Substitutions in a nanobody against an Acetobacterium DUF4258 domain-containing protein

The target, an Acetobacterium DUF4258 domain-containing protein or one domain of it: MKIEDLRGLYEKDVVFFTQHVIERCKQRNIRPKHIRIAVMSGSIIEDYPDDFLTPSCLILGYIAPDTPLHIVIASNGESAKIVTAYYPDPDKWMSDMKTRKEFEQ

The starting nanobody binder, numbered sequentially: EVQLLESGGGEVQPGGSLRLSCAASGFTFSLVYMYWYRQAPGKQREWVSVINFDGTTRYAESVKGRFTISRDNAKNTLYLQMSSLRAEDTAVYYCAKQDIDYGDRELYWGQGTLVTVKP

Here is the predicted structure of the unmutated complex.
């Protein structure tokens, strides 16, 4: 999955949210505009081609210079769904927000 | 602590039906993907079905039309209704959960329940 293809789907207005995702994003203070900003300026940091529902990926983008956002987006090439979005947990991610921390002893 | 406890396995004749249950505790059941997997003797564990938190489902080709996955979020219970059972469906069946928020993508497995289809 390539970031340019996902940006193209935004331009075609075929990126969708479920009601469940809307509610979770609202609870997290993440608005659809934040997700668009992160996709348009961000990068794919993990690829999940074997997801059983639809192939998906993890995107890292910044909605402000010090405010990272993680987005899981699924796509079949014709449209996309936002699966989830969250602010990365610094206990789980290195300071680059794209490298997973290893658990120590 | 996270617990997944499968039940409902047993012996059944070809063409028969069984309903498997998976009782879940220790996490917010309504916020995770739930799966059924199975492992036949001498084979690797294989995916059977998945149900999303919004009720969207998918099935392995080998079970499409015969198996139905469902969830009851009020009871924290996952189900697999199996019908038209065949000898090749003989396996230990596992439920599993996957939480895709905050970077957690590992599957957590239950203990399994044995299904035997005897000719």
């Amino acid at each position: 999955m390539k970031i340019e293809d996902l940006r193209g789907l935004y331009e075609k207005d075929v990126v969708f949210f479920t009601q469940h995702v809307i509610e979770r994003c609202k609870q997290r203070n993440i608005r659809p505009k934040h997700i668009r900003i992160a996709v348009m300026s961000g990068s794919i940091i993990e690829d999940y081609p074997d997801d059983f529902l639809t192939p998906s990926c993890l995107i890292l983008g910044y909605i402000a210079p010090d405010t990272p956002l993680h987005i899981v987006i699924a796509s079949n090439g014709e449209s996309a769904k936002i699966v989830t979005a969250y602010y990365p947990d610094p206990d789980k991610w290195m300071s680059d927000m794209k490298t997973r921390k290893e658990f120590e002893q | 602590e996270v617990q997944l406890l499968e039940s409902g396995g047993g012996e059944v004749q070809p063409g028969g039906s069984l309903r498997l249950s998976c009782a879940a505790s220790g996490f917010t059941f309504s916020l995770v993907y739930m799966y059924w997997y199975r492992q036949a003797p001498g084979k690797q564990r294989e995916w059977v079905s998945v149900i999303n938190f919004d009720g969207t489902t998918r099935y392995a080709e080998s079970v499409k039309g015969r198996f139905t996955i469902s969830r009851d979020n009020a009871k924290n219970t996952l189900y697999l209704q199996m019908s038209s059972l065949r000898a090749e469906d003989t396996a230990v069946y596992y439920c599993a959960k996957q939480d895709i928020d905050y970077g957690d993508r590992e599957l957590y497995w239950g203990q399994g329940t044995l299904v035997t289809v005897k000719p």

All structures and binding outcomes here are predicted rather than measured.

Binder T56, in CDR2, grazes target L53, while Y108, in CDR3, has no stable contact. Does T56E+Y108A weaken or strengthen the predicted association?

Result: It strengthens it, and this variant becomes the current lead. E56 rests against target L53 and forms a salt bridge with K81, while binder D54 and R58 gain hydrogen bonds. A108 makes no lasting contact, so the new charge pair is the likelier cause, though neither substitution is tested alone.

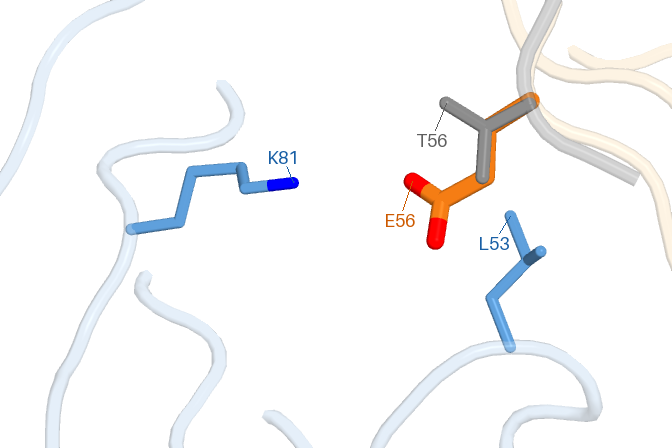
T56E near target L53 and K81, with the old side chain gray, the new orange and the target's residues blue. The close-ups each come from a single predicted structure, whose polar contacts are dashed; some don't hold up in repeat predictions, and the text doesn't count them.

Binder L31, in CDR1, leans on target R24. How does L31I affect the computed favourability of binding?

Result: It is about the same, and the current lead stays. I31 touches target H20 and R24, but two contacts disappear elsewhere, perhaps cancelling any gain.

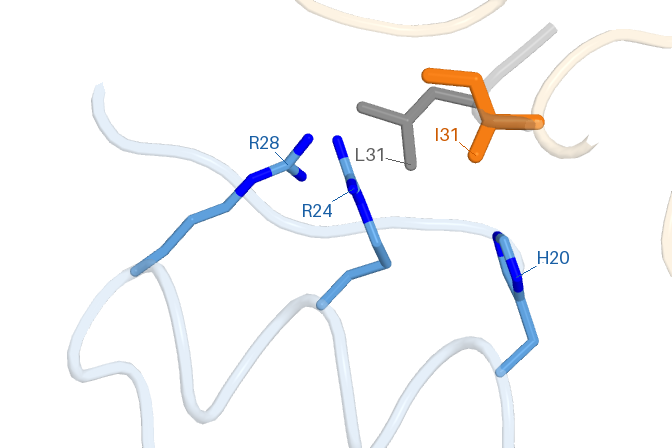
L31I near target H20, R24 and R28.

Binder R105, in CDR3, lies against target Y48 and pairs with D51. Is R105I a good or bad idea for predicted binding?

Result: Bad idea; modelled binding drops sharply, with no reliable placement on the target. Losing the salt bridge is a likely cause.

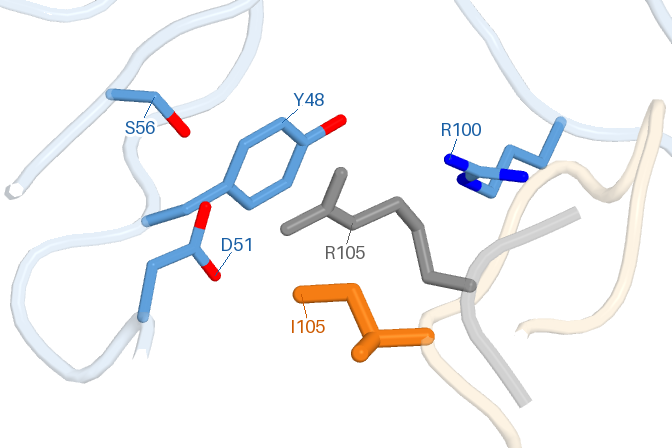
R105I on the earlier pose, near target Y48 and D51.

Binder N52, in CDR2, touches target L53. Binder Y102, in CDR3, meets target Y86 and K92, and its backbone hydrogen-bonds to W93. Does N52R+Y102F weaken or strengthen the modelled association?

Result: It weakens it greatly, leaving the pose uncertain. Arginine may crowd target L53, but this step cannot separate the two substitutions.

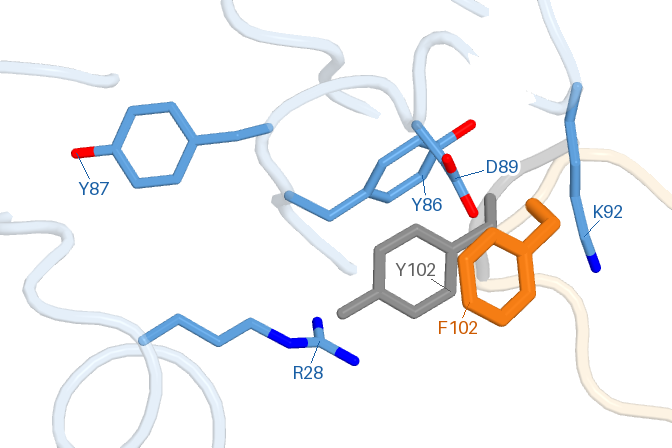
Y102F near target R28, Y86 and K92.

Binder D54, in CDR2, touches and hydrogen-bonds to target T18. How does D54L affect the predicted favourability of binding?

Result: It goes down. No dependable pose emerges, plausibly because leucine's side chain cannot accept that hydrogen bond.

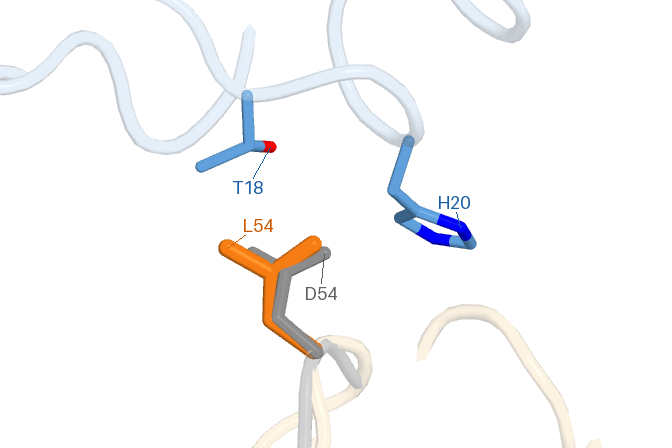
D54L on the earlier pose, near target T18 and H20.

What about D54K, at the same contact with target T18: good or bad for modelled binding?

Result: Bad; expected affinity falls steeply, and the contacts are unresolved. Lysine also reverses the charge near target K81, which may explain why it fares worse than leucine.

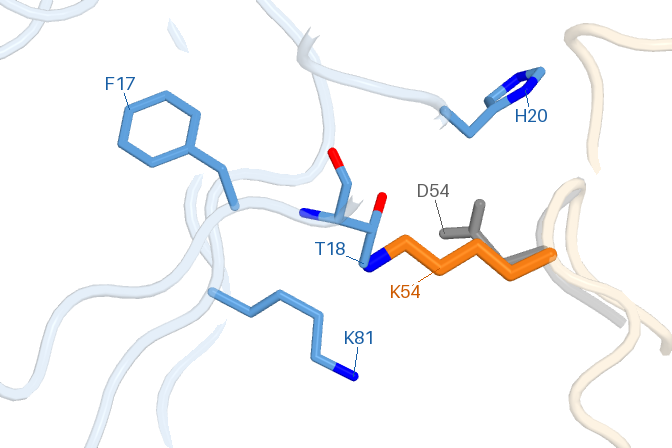
D54K on the earlier pose, near target T18, H20 and K81.

Binder Y35, in CDR1, sits against target F52. Does Y35S weaken or strengthen the computed association?

Result: It weakens it, and the binder's position becomes doubtful. Serine is probably too short to replace the contact between aromatic rings.

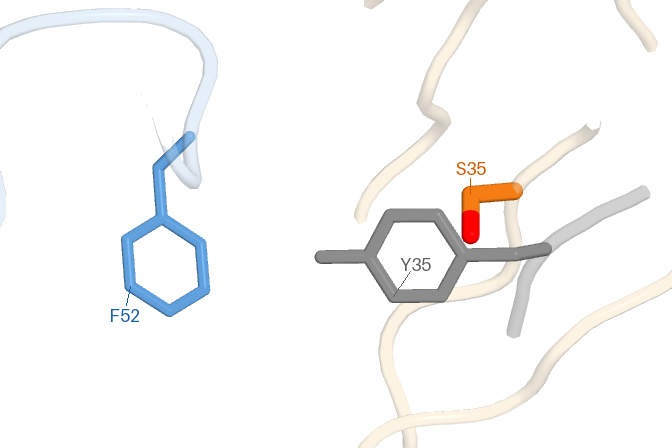
Y35S near target F52.

Binder D101, in CDR3, forms a salt bridge with target R28 and a hydrogen bond with T84. How does D101K affect the modelled favourability of binding?

Result: It goes far down, with no trustworthy complex. The target's arginines probably repel a lysine here.

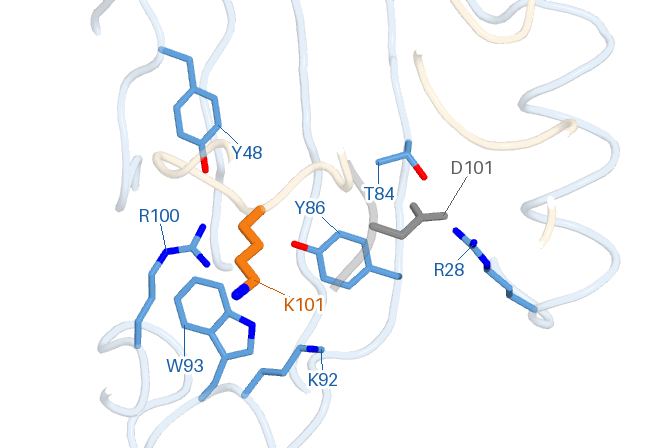
D101K on the earlier pose, near target R28, T84 and Y86.

Binder L31 touches target R24, and binder R105 engages target Y48 and D51. Is L31W+R105Y a good or bad idea for predicted binding?

Result: Bad idea; computed binding drops heavily and no clear pose remains. Tryptophan adds bulk and tyrosine gives up the salt bridge, so either could be responsible.

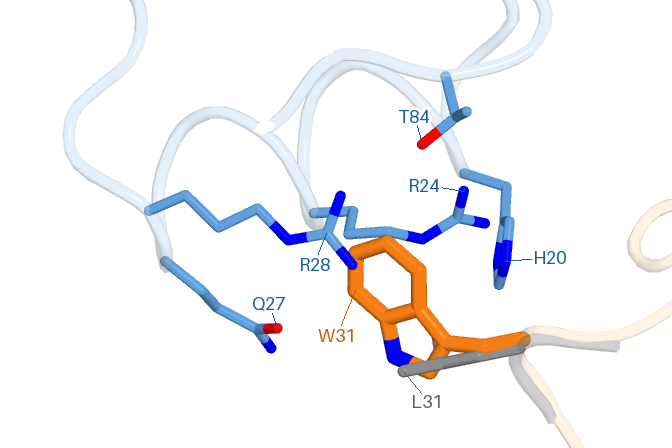
L31W on the earlier pose, near target H20, R24 and R28.

Binder D104, in CDR3, forms a salt bridge with target K92. Does D104P weaken or strengthen the predicted association?

Result: It weakens it severely, leaving the arrangement unsettled. Proline removes the charge and restricts the backbone, and both may matter.

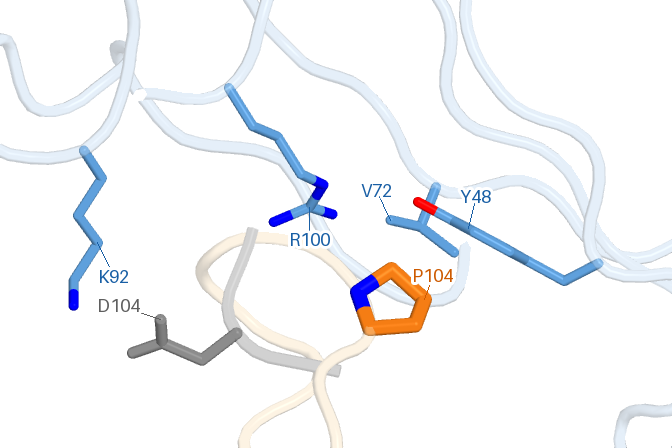
D104P on the earlier pose, near target K92 and R100.

The backbone of binder G103, in CDR3, hydrogen-bonds to target Y86 and R100. How does G103L affect the computed favourability of binding?

Result: It falls a long way, without a credible pose. The loop may need glycine's small size or flexibility to approach so closely.

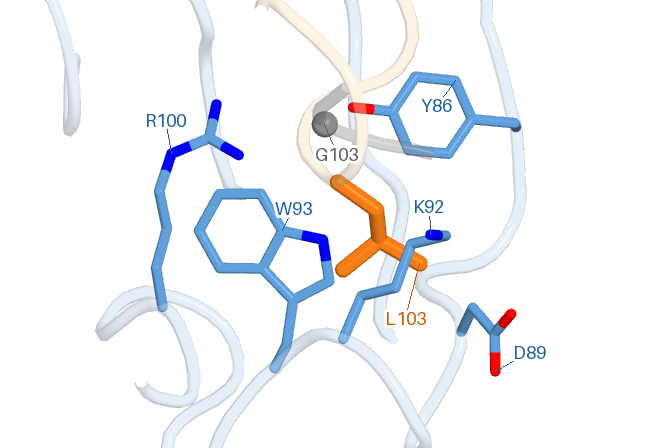
G103L on the earlier pose, near target Y86, W93 and R100.

And R105V, replacing the binder arginine that meets target Y48 and D51: good or bad for modelled binding?

Result: Bad; predicted affinity drops sharply and the placement is unreliable. Like isoleucine, valine is branched and uncharged, suggesting that this site needs arginine's reach and charge.

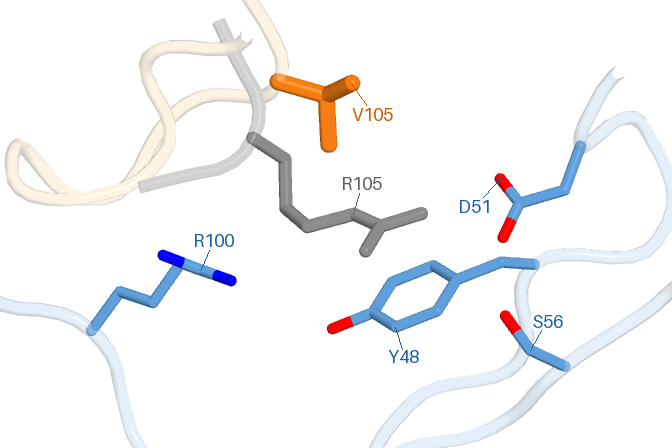
R105V on the earlier pose, near target Y48 and D51.

G103T adds a polar side chain where the binder's backbone bonds to target Y86 and R100. Does it weaken or strengthen the expected association?

Result: It weakens it greatly, with no settled pose. Polar threonine fares like nonpolar leucine, which points to space or backbone shape as the constraint.

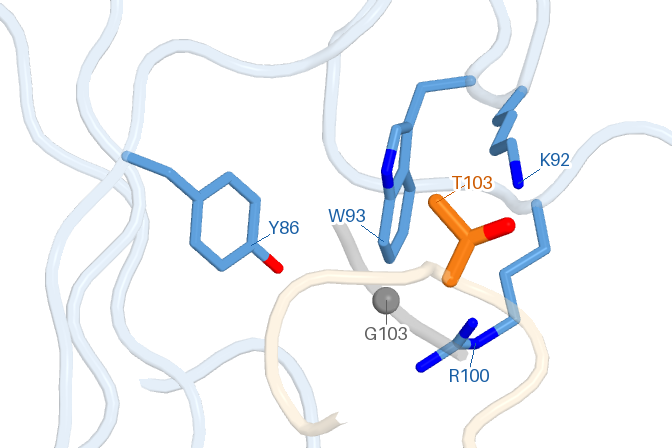
G103T near target Y86, W93 and R100.

Binder D54 bonds to target T18, while binder E56 touches target L53 and pairs with K81. How does D54R+E56I affect the predicted favourability of binding?

Result: It goes down steeply, and the new contacts are uncertain. CDR2 probably suffers from losing both acids near target K81, though their shares cannot be separated.

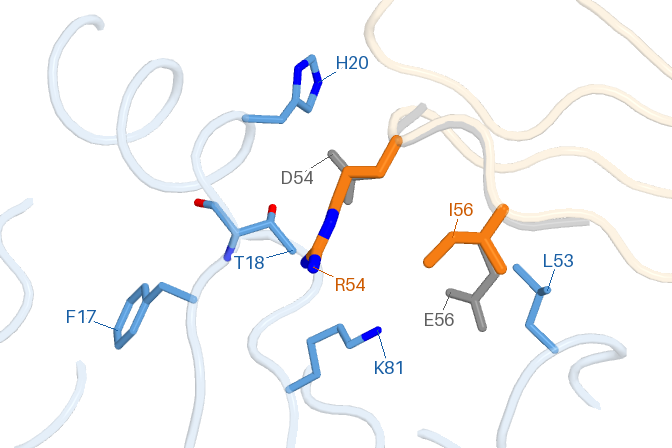
D54R+E56I on the earlier pose, near target T18, L53 and K81.

Binder Y102 rests against target Y86 and K92, with a backbone bond to W93. Is Y102T a good or bad idea for computed binding?

Result: Good idea; predicted affinity rises greatly, and Y102T joins the current lead. T102 only brushes target R28, Y86 and K92, and binder G103 loses its bond to Y86. However, binder D54 and D101 gain hydrogen bonds to target H20, and D101 settles against target R24. Removing the ring may let the binder sit closer to these helical residues.

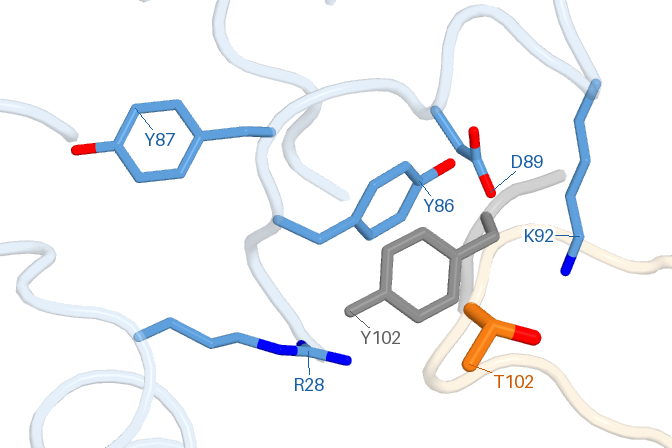
Y102T near target R28, Y86 and K92.

Binder R58, in CDR2, lies against target F52 and L53 and hydrogen-bonds to the L53 backbone. Does R58I weaken or strengthen the modelled association?

Result: It weakens it. I58 keeps only the packing against target L53. Its branched side chain may fit awkwardly, with nothing to offset the lost contacts.

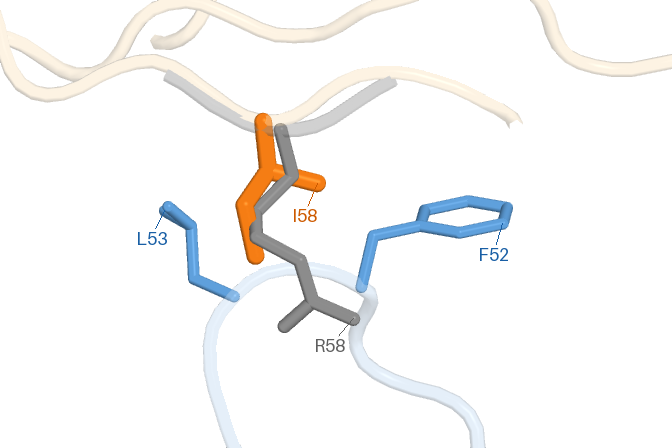
R58I near target F52 and L53.

R58A trims the same binder arginine beside target F52 and L53 to a methyl group. How is the predicted favourability of binding affected?

Result: It goes up, and R58A enters the current lead. A58 also touches only target L53, so the contacts do not explain the difference from isoleucine. A small side chain may simply fit more easily.

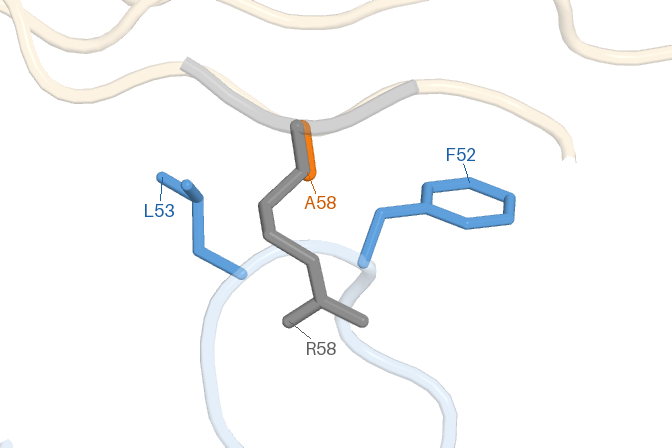
R58A near target F52 and L53.

Binder L31 touches target R24. Binder D101 now pairs with target R24 and R28 and hydrogen-bonds to H20 and T84. Is L31D+D101H a good or bad idea for modelled binding?

Result: Bad idea; expected binding drops, and the current lead stays. D31 forms a salt bridge with target R24, while H101 keeps the hydrogen bonds but loses both salt bridges. Binder D54 also loses its bond to target H20. An acid at 31 apparently cannot replace one at 101, though neither substitution is tested alone.

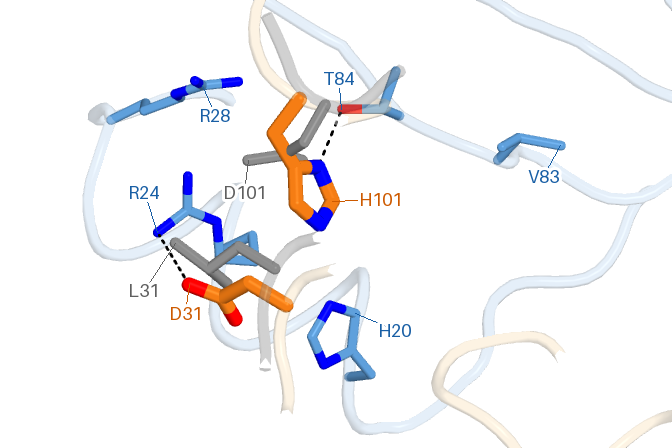
L31D+D101H near target H20, R24, R28 and T84.

The best design carries T56E+R58A+Y102T+Y108A and is predicted to bind far better than the start: EVQLLESGGGEVQPGGSLRLSCAASGFTFSLVYMYWYRQAPGKQREWVSVINFDGETAYAESVKGRFTISRDNAKNTLYLQMSSLRAEDTAVYYCAKQDIDTGDRELAWGQGTLVTVKP

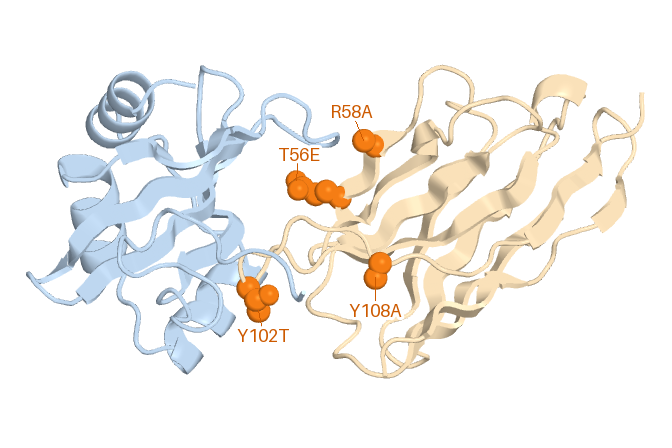
The final complex, with the target pale blue, the binder pale orange and the substituted side chains as orange spheres.

What does this target want from a binder? The predictions favour acids facing its basic and polar residues: binder D101 at target R24 and R28, D104 at K92, E56 at K81, and D54 at T18 and H20. Binder R105 supplies the positive charge for target D51. Target F52 is covered by the binder's aromatic Y35 and W47, and target L53 by binder Y33, V50, N52 and A58.

They also favour small binder residues in three places: glycine at 103, threonine over tyrosine at 102, and alanine over arginine or isoleucine at 58. They disfavour positive charge at 54 or 101, proline at 104, larger residues at 103, serine at 35 and uncharged replacements at 105.